Client: The target is a DUF4242 domain-containing protein from Pseudomonadota, possibly just one domain of it. Where does my nanobody sit on it?

Target sequence: MKKIFEIPVYNEEVREIVRAGRSHNTLEDSWADMHLIEIRAHTAGEAMEICRRKHPEKMGFVLGDAAESVA

Starting nanobody: AVQLQASGGGFVQPGGSLRLSCAASGFTSSIKAMGWFRQAPGKEREFVSYILLRFNFTYYEDSVKGRFTISRDNSKNTVYLQMNSLRAEDTATYYCAASSKDLSPSGEYDYWGQGTQVTVSS

Structure prediction before any mutation:
């Protein structure tokens, strides 16, 4: 049974560039600030893996822990 | 309602360390974020750091990143700001804040404590 998880994500490289008054070549400026990303998965670990695939840390993304959404 | 008590300020030389504490009381089960702000005389209050409690997610203003660490105790009612490698420009009144919402760092906080003074001078 899949659940909905929330994961806080931002991009540190975008944040540095935007604070220097410039824009990142490929990523939107909004990644300079934190977003709660919703991931449908069976477990928190699966949600983290899905989120890391979409937001790779080597591309500058910083992720917090997954928490199950309270509906 | 929630009441916040900040403490741990003082006088310290450049390069020194201080540890600030913020204790929450009242309806503390509603708190989802806690953070630190500071205000030097003649300047606007500025964000320092926060923690989203449910996600164990921390975030720092650039000028303090690597020098300051926000943490919390196991009870979730107290957060700390460990301040290392202090500089003269860190001199300010430091305020603790809390929110009942999962905020971005630029979000608005619902509850504010009294300030605690940090003075860094040789």
């Amino acid at each position: 049974m899949k659940k909905i998880f929330e994961i806080p994500v931002y991009n540190e490289e975008v944040r540095e560039i935007v604070r220097a008054g410039r824009s990142h070549n490929t990523l939107e400026d909004s990644w300079a600030d934190m977003h709660l990303i919703e991931i449908r998965a069976h477990t928190a670990g699966e949600a983290m893996e899905i989120c890391r695939r979409k937001h790779p840390e080597k591309m500058g993304f910083v992720l917090g822990d997954a928490a199950e959404s309270v509906a | 309602a929630v009441q916040l008590q900040a403490s741990g300020g003082g006088f310290v030389q450049p390069g020194g360390s201080l540890r600030l504490s913020c204790a929450a009381s009242g309806f503390t089960s509603s708190i989802k974020a806690m953070g630190w702000f500071r205000q030097a005389p003649g300047k606007e209050r500025e964000f320092v750091s926060y923690i989203l409690l449910r996600f164990n997610f921390t975030y720092y203003e650039d000028s303090v990143k690597g020098r300051f660490t926000i943490s919390r105790d196991n009870s979730k009612n107290t957060v700390y700001l460990q301040m290392n490698s202090l500089r003269a420009e860190d001199t300010a009144t430091y305020y603790c804040a809390a929110s009942s919402k999962d905020l971005s760092p630029s979000g608005e906080y619902d509850y504010w404590g009294q300030g605690t003074q940090v003075t860094v001078s040789s």

Consultant: On a patch of strands, loops and helices. All structures and binding effects here are computed predictions, not measurements. Numbering runs sequentially along each chain, without an antibody scheme.

In the binder's CDR2 loop, Arg54, Phe55, Phe57 and Tyr59 lie across the target strand carrying Glu6, Pro8 and Tyr10. Nearby framework residues form salt bridges with the target's helical Glu12, Arg15 and Arg19.

Client: As a first step, does Phe55Leu + Tyr59Trp + Ser104Arg make the binder stick better?

Consultant: No, predicted binding is worse. Phe55 rests against target Glu6, Pro8, Leu36 and Ala67, Tyr59 hydrogen-bonds to target Arg15, and Ser104 in CDR3 grazes the surface. The variant cannot be placed reliably, so the cause is unclear. The starting design remains the current lead.

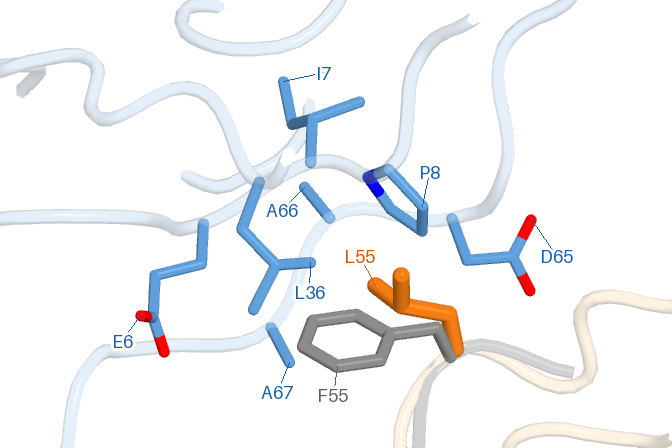
Phe55Leu overlaid on the earlier pose near target Pro8 and Leu36, with the old side chain gray, the new one orange and target residues blue. Here and below, any dashes link polar atoms that lie close in one sampled model; the text goes by what most predictions agree on, which may be fewer bonds.

Client: Does Tyr50Ser + Phe57Tyr + Pro105His compromise binding?

Consultant: Yes, severely, in the prediction. Phe57 nestles against target Pro8, Tyr10, Met34 and Gly64, while binder Tyr50 and Pro105 skim that methionine. An added hydroxyl may suit this largely nonpolar patch poorly, but no dependable pose confirms it.

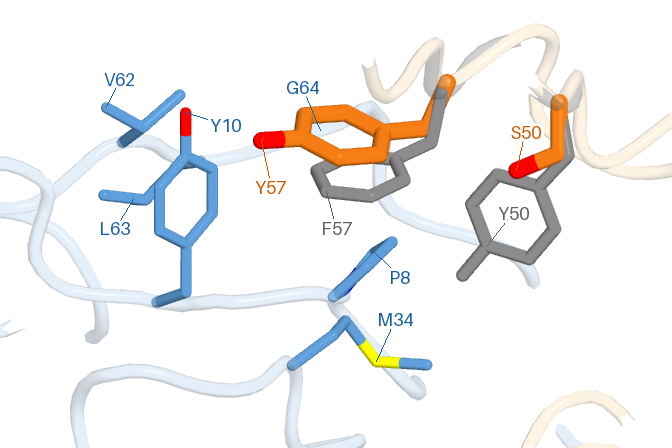
Phe57Tyr and Tyr50Ser overlaid on the earlier pose, near target Pro8, Tyr10 and Met34.

Client: How does Phe55Lys + Phe57Trp alter the interaction?

Consultant: It is predicted to be greatly diminished. Both phenylalanines lean on target Pro8. The new contacts are uncertain, but a flexible charge and a bulkier ring could each disturb that fit.

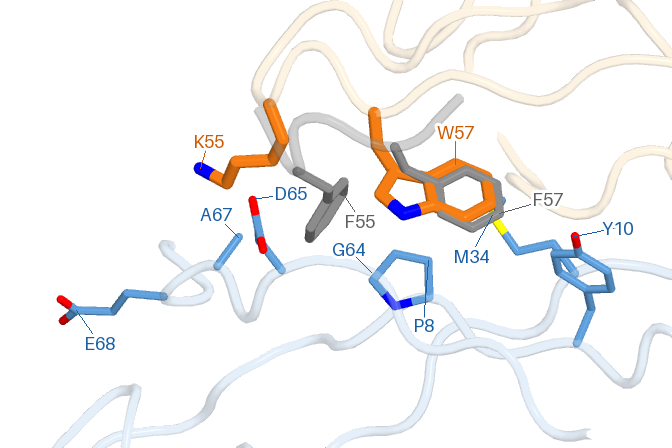
Phe55Lys + Phe57Trp beside target Pro8, Tyr10 and Asp65.

Client: Which binds more tightly, Arg54Ile + Pro105Leu or the current lead?

Consultant: The current lead, by a wide computed margin. Arg54 makes a salt bridge with target Glu6 and a hydrogen bond to the target's Glu68 backbone. Isoleucine's side chain can do neither, though with no settled pose, the CDR3 mutation may share the blame.

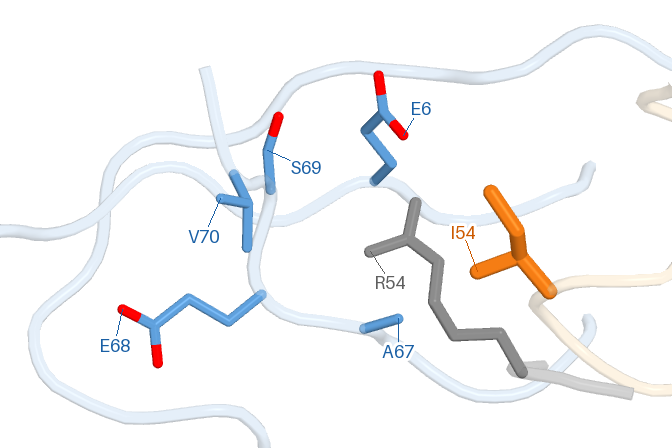
Arg54Ile beside target Glu6, Ala67 and Glu68.

Client: Does Phe55Tyr + Phe57Tyr + Leu103Asp improve the grip?

Consultant: No, modelled binding is far worse, with no clear placement. Both packing rings gain hydroxyls, and a charge replaces the leucine brushing target Met34. Burying polar groups without partners may be the cost.

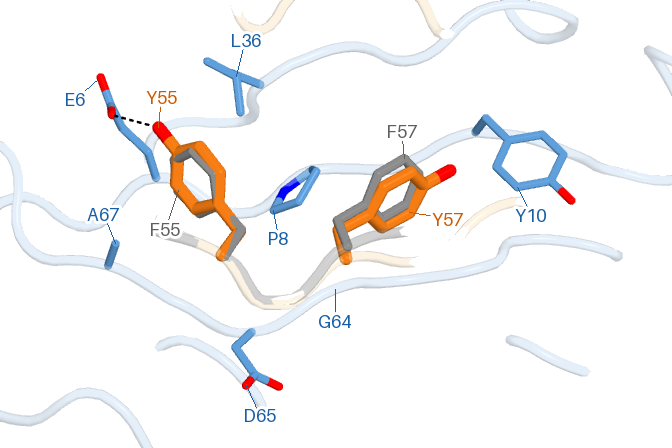
Phe55Tyr and Phe57Tyr beside target Pro8, Tyr10 and Leu36.

Client: Does Arg54Lys + Phe57Gln weaken binding?

Consultant: Yes, a large loss is predicted. Lysine keeps the charge that pairs with target Glu6 but lacks arginine's branched hydrogen-bonding tip, and glutamine removes the ring against target Tyr10. Either could matter, as the new geometry is unresolved.

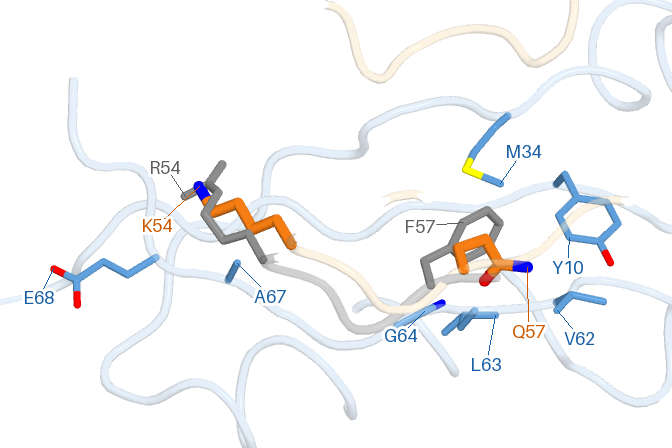
Arg54Lys + Phe57Gln beside target Tyr10, Met34 and Glu68.

Client: What does Tyr50Phe + Ser104Arg do to the interaction?

Consultant: It diminishes it in the prediction. Both original residues only graze target Met34, the serine also target Asp33, and the variant has no trustworthy pose. Such light contacts don't explain the loss.

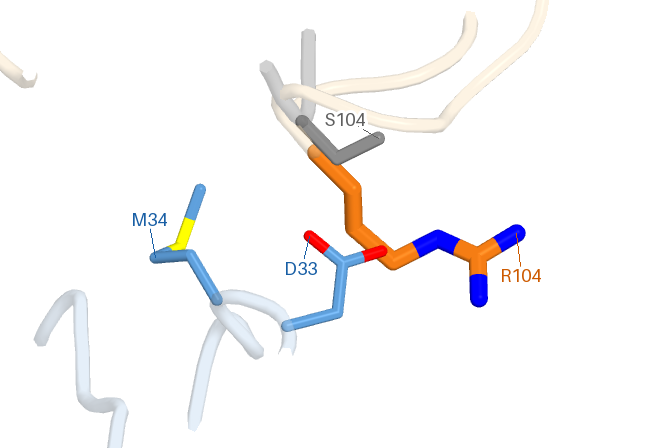
Ser104Arg beside target Asp33 and Met34.

Client: Which holds on better, Arg54Leu + Asn56Lys or the current lead?

Consultant: The current lead is expected to, by far. Lysine might attract target Asp65, which Asn56 brushes, but no reliable pose shows that. Leucine cannot keep Arg54's polar contacts, a plausible cost.

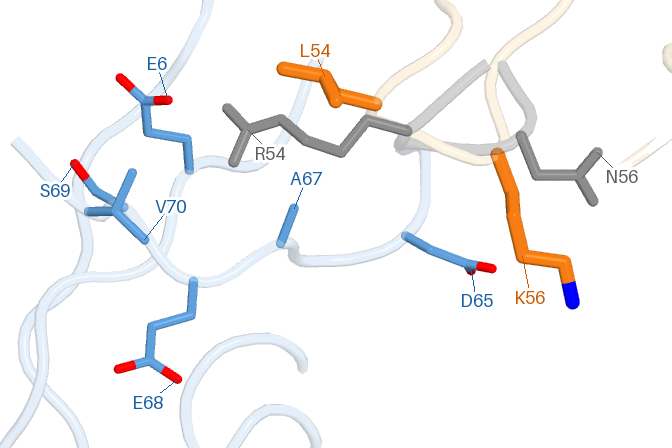
Arg54Leu + Asn56Lys beside target Glu6, Asp65 and Glu68.

Client: Does Phe55His + Ser104Gly + Ser106Thr make it stick better?

Consultant: Yes, predicted binding improves, and this becomes the current lead. His55 gives up target Leu36 but retains the packing against target Glu6, Pro8 and Ala67. It keeps the backbone-to-backbone hydrogen bond with target Asp65 and adds another bond to that backbone. Binder Leu52 now meets target Pro8, while positions 104 and 106 lose their faint touch on target Asp33.

A compact ring that also hydrogen-bonds may suit exposed backbone, although this step cannot separate the mutations.

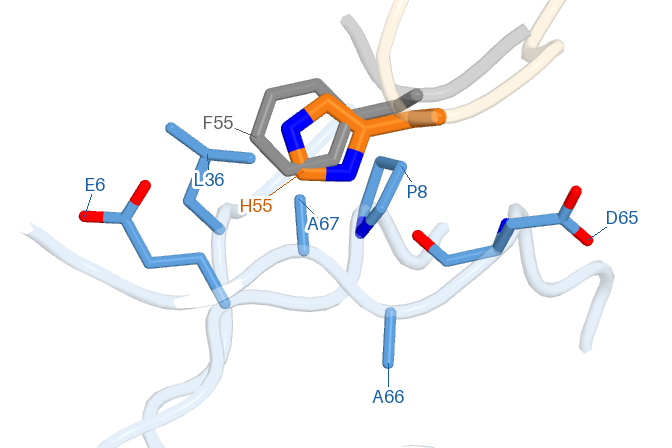
Phe55His beside target Glu6, Pro8, Asp65 and Ala67.

Client: Does Leu52Tyr + Phe57Val compromise this new lead?

Consultant: Yes, the computed loss is large. Both original side chains contact target Pro8. Tyrosine might crowd it and valine leave a gap, though the variant's position is uncertain.

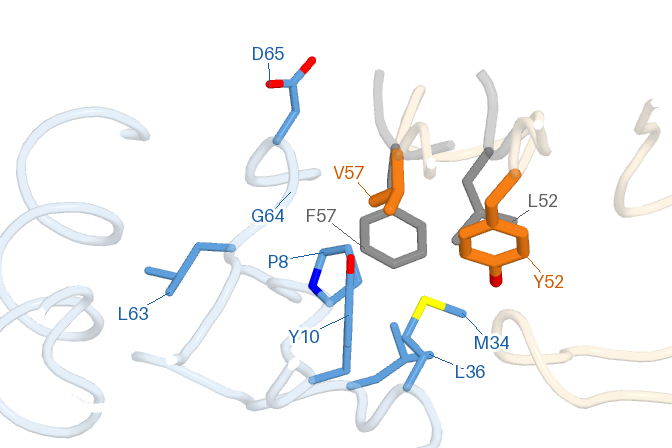
Leu52Tyr + Phe57Val beside target Pro8, Tyr10 and Met34.

Client: How does Tyr50Phe + Tyr59Arg change the interaction?

Consultant: It is sharply diminished in the prediction, with no convincing pose. Tyr50 makes little contact, but Tyr59 lies against target Tyr10 and Arg15. Arginine there would remove a ring and bring like charges together, which probably hurts.

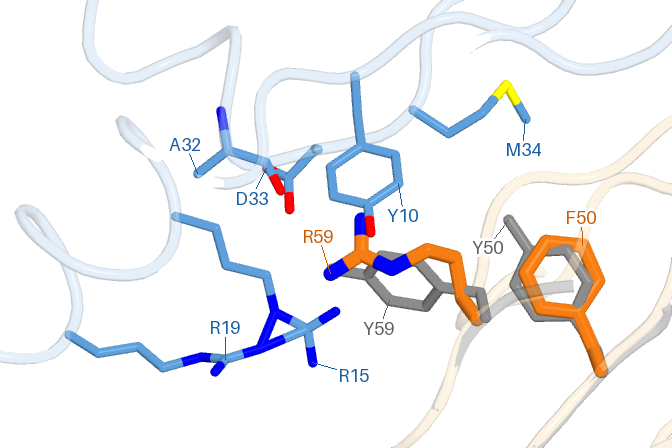
Tyr50Phe + Tyr59Arg overlaid on the earlier pose, near target Tyr10, Arg15 and Met34.

Client: Which is tighter, His55Arg + Asn56Arg + Phe57Tyr or the current lead?

Consultant: The current lead is predicted to be much tighter. Target Glu6 and Asp65 offer negative charge nearby, yet no dependable arrangement emerges. Perhaps attraction cannot replace the fit of binder His55 and Phe57.

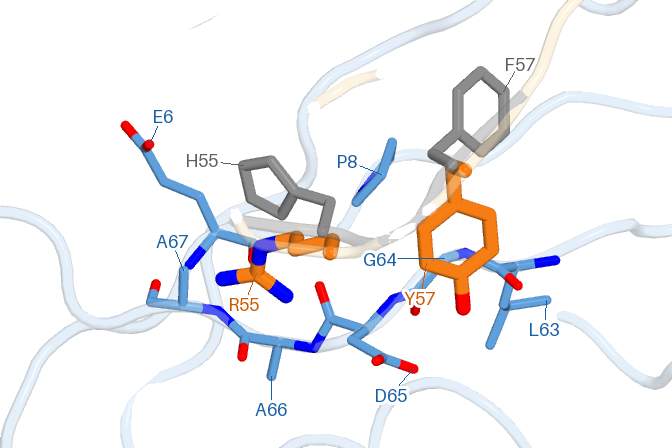
His55Arg and Phe57Tyr overlaid on the earlier pose, near target Glu6, Pro8 and Asp65.

Client: Does Tyr50Ala + Arg54Ser strengthen binding?

Consultant: No, modelled binding is far worse. The new contacts are unknown, but serine is probably too short to reach target Glu6 and Glu68 as arginine does, and alanine removes a ring bordering target Met34.

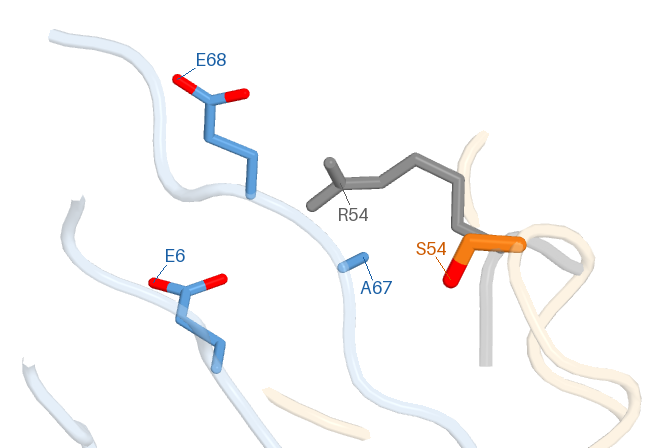
Arg54Ser overlaid on the earlier pose, near target Glu6, Ala67 and Glu68.

Client: Does His55Phe + Ser100Arg + Gly104Ser set binding back?

Consultant: Yes, it is predicted to. Phe55 recovers target Leu36 but loses the extra hydrogen bond to target Asp65, while contacts at binder positions 100 and 104 hardly change. The loss comes even though binder Glu61 gains a salt bridge to target Arg19 and binder Asp102 escapes the like charge of target Glu6. That suggests histidine matters, without isolating it.

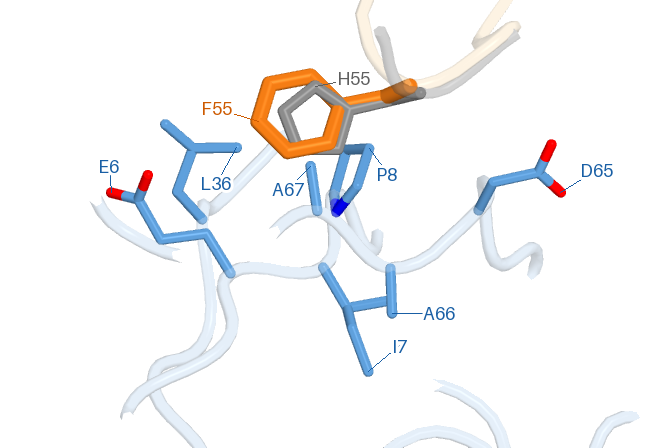
His55Phe beside target Pro8, Leu36 and Asp65.

Client: What is the effect of Phe57Asn alone?

Consultant: The predicted interaction is greatly diminished, and here one mutation is responsible. No clear pose remains, presumably because small, polar asparagine cannot cover target Pro8, Tyr10, Met34 and Gly64 as the phenyl ring does.

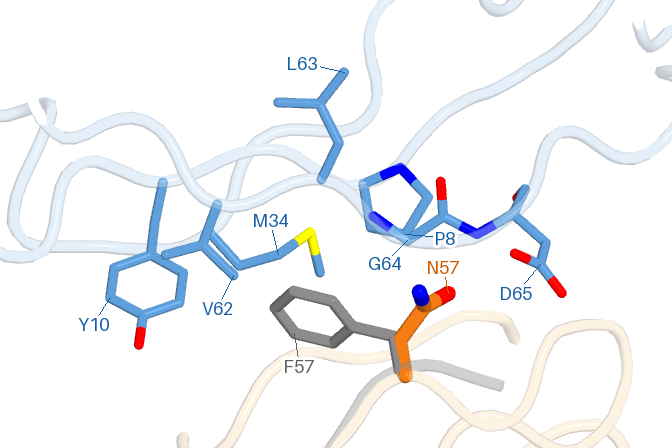
Phe57Asn overlaid on the earlier pose, near target Pro8, Tyr10, Met34 and Gly64.

Client: Which binds more tightly, Lys32Arg + Leu103Ile or the current lead?

Consultant: The variant, by prediction, so it becomes the current lead. In CDR1, Arg32 brushes target Val70 where lysine had no lasting contact, and Ile103 loses leucine's slight touch on target Met34. These small shifts don't explain the gain.

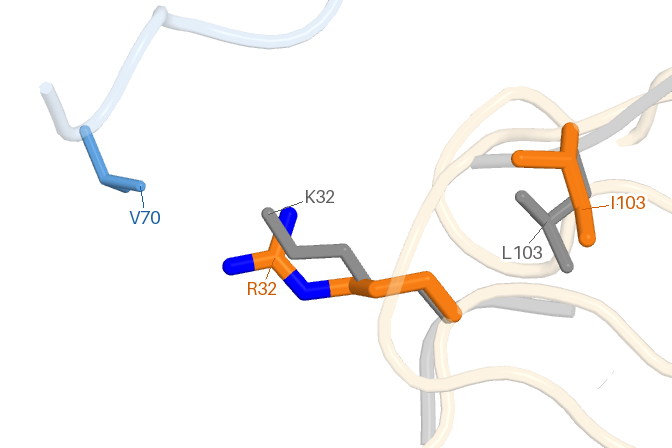
Lys32Arg + Leu103Ile shown with target Val70.

Client: Does Tyr59Trp on its own make the binder stick better?

Consultant: Yes, computed binding improves, and the mutation joins the current lead. Tyrosine's hydrogen bonds to target Arg15 and the Ala32 backbone go, but tryptophan still lies against target Tyr10 and Arg15 and extends to Asp33 and Met34. Broader packing seems to outweigh those bonds, along with the loss of Leu52's contact with target Pro8 and Arg54's salt bridge to target Glu6.

This mutation was also in the first step, so a losing combination can hide a useful change.

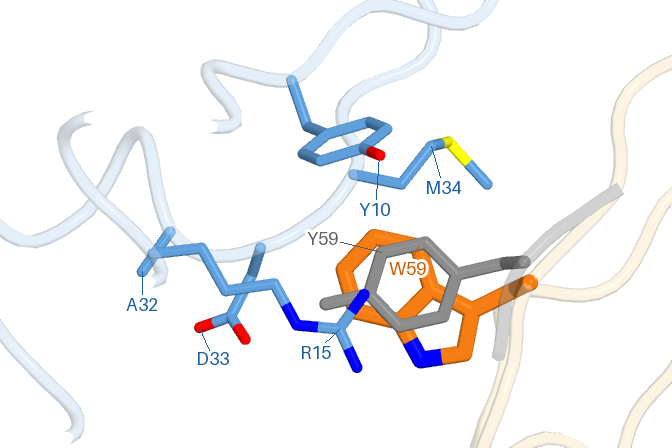
Tyr59Trp beside target Tyr10, Arg15, Asp33 and Met34.

Client: Does His55Phe + Trp59Tyr compromise binding?

Consultant: Yes, heavily, in the prediction. The reversions give up the extra bond to target Asp65 and the packing on target Asp33 and Met34. Binder Tyr60 also loses its backbone bond to target Arg15, and binder Asp62 nears the like charge of target Glu12. Salt bridges to target Glu6 and Arg19 return but apparently cannot compensate.

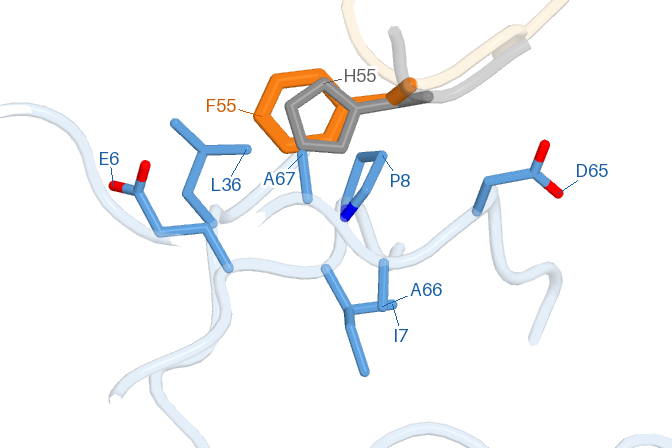
His55Phe beside target Glu6, Pro8, Leu36 and Asp65.

Client: Which design is best overall?

Consultant: The one carrying Lys32Arg + Phe55His + Tyr59Trp + Leu103Ile + Ser104Gly + Ser106Thr. It is predicted to bind far better than the start, with moderate confidence in its interface.

Final sequence: AVQLQASGGGFVQPGGSLRLSCAASGFTSSIRAMGWFRQAPGKEREFVSYILLRHNFTWYEDSVKGRFTISRDNSKNTVYLQMNSLRAEDTATYYCAASSKDIGPTGEYDYWGQGTQVTVSS

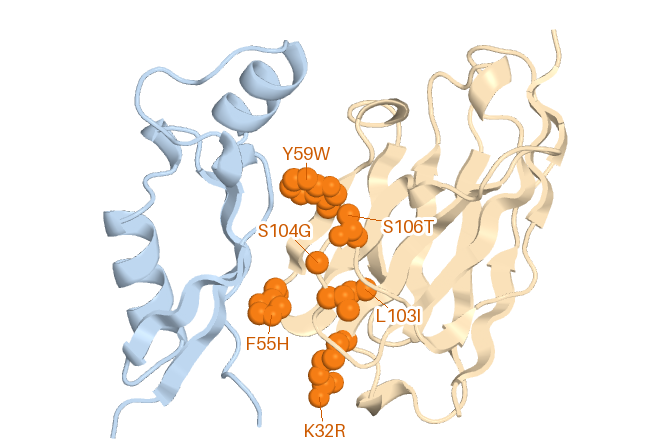
The final complex, with the target pale blue, the binder pale orange and side chains that differ from the start as orange spheres.

Client: So what does this target want from a binder?

Consultant: The predictions favor an interface carried by CDR2. Position 57 wants phenylalanine against target Pro8, Tyr10 and Met34, and position 59 a broad tryptophan ring spanning target Tyr10, Arg15, Asp33 and Met34. Single mutations support both. Histidine appears best at 55, packing while bonding to the target's Asp65 backbone, and arginine at 54, reaching the target's Glu68 backbone, though neither position changes alone. Framework Tyr60, Asp62 and Lys65 supply polar contacts to the target's helical residues, but no step tests them.

The predictions argue against replacing binder Arg54 or Phe57, since every variant doing so fares far worse, even with lysine or tyrosine. They also discourage trading the rings at 55 and 59 for long, positively charged side chains, although that evidence comes only from combined mutations.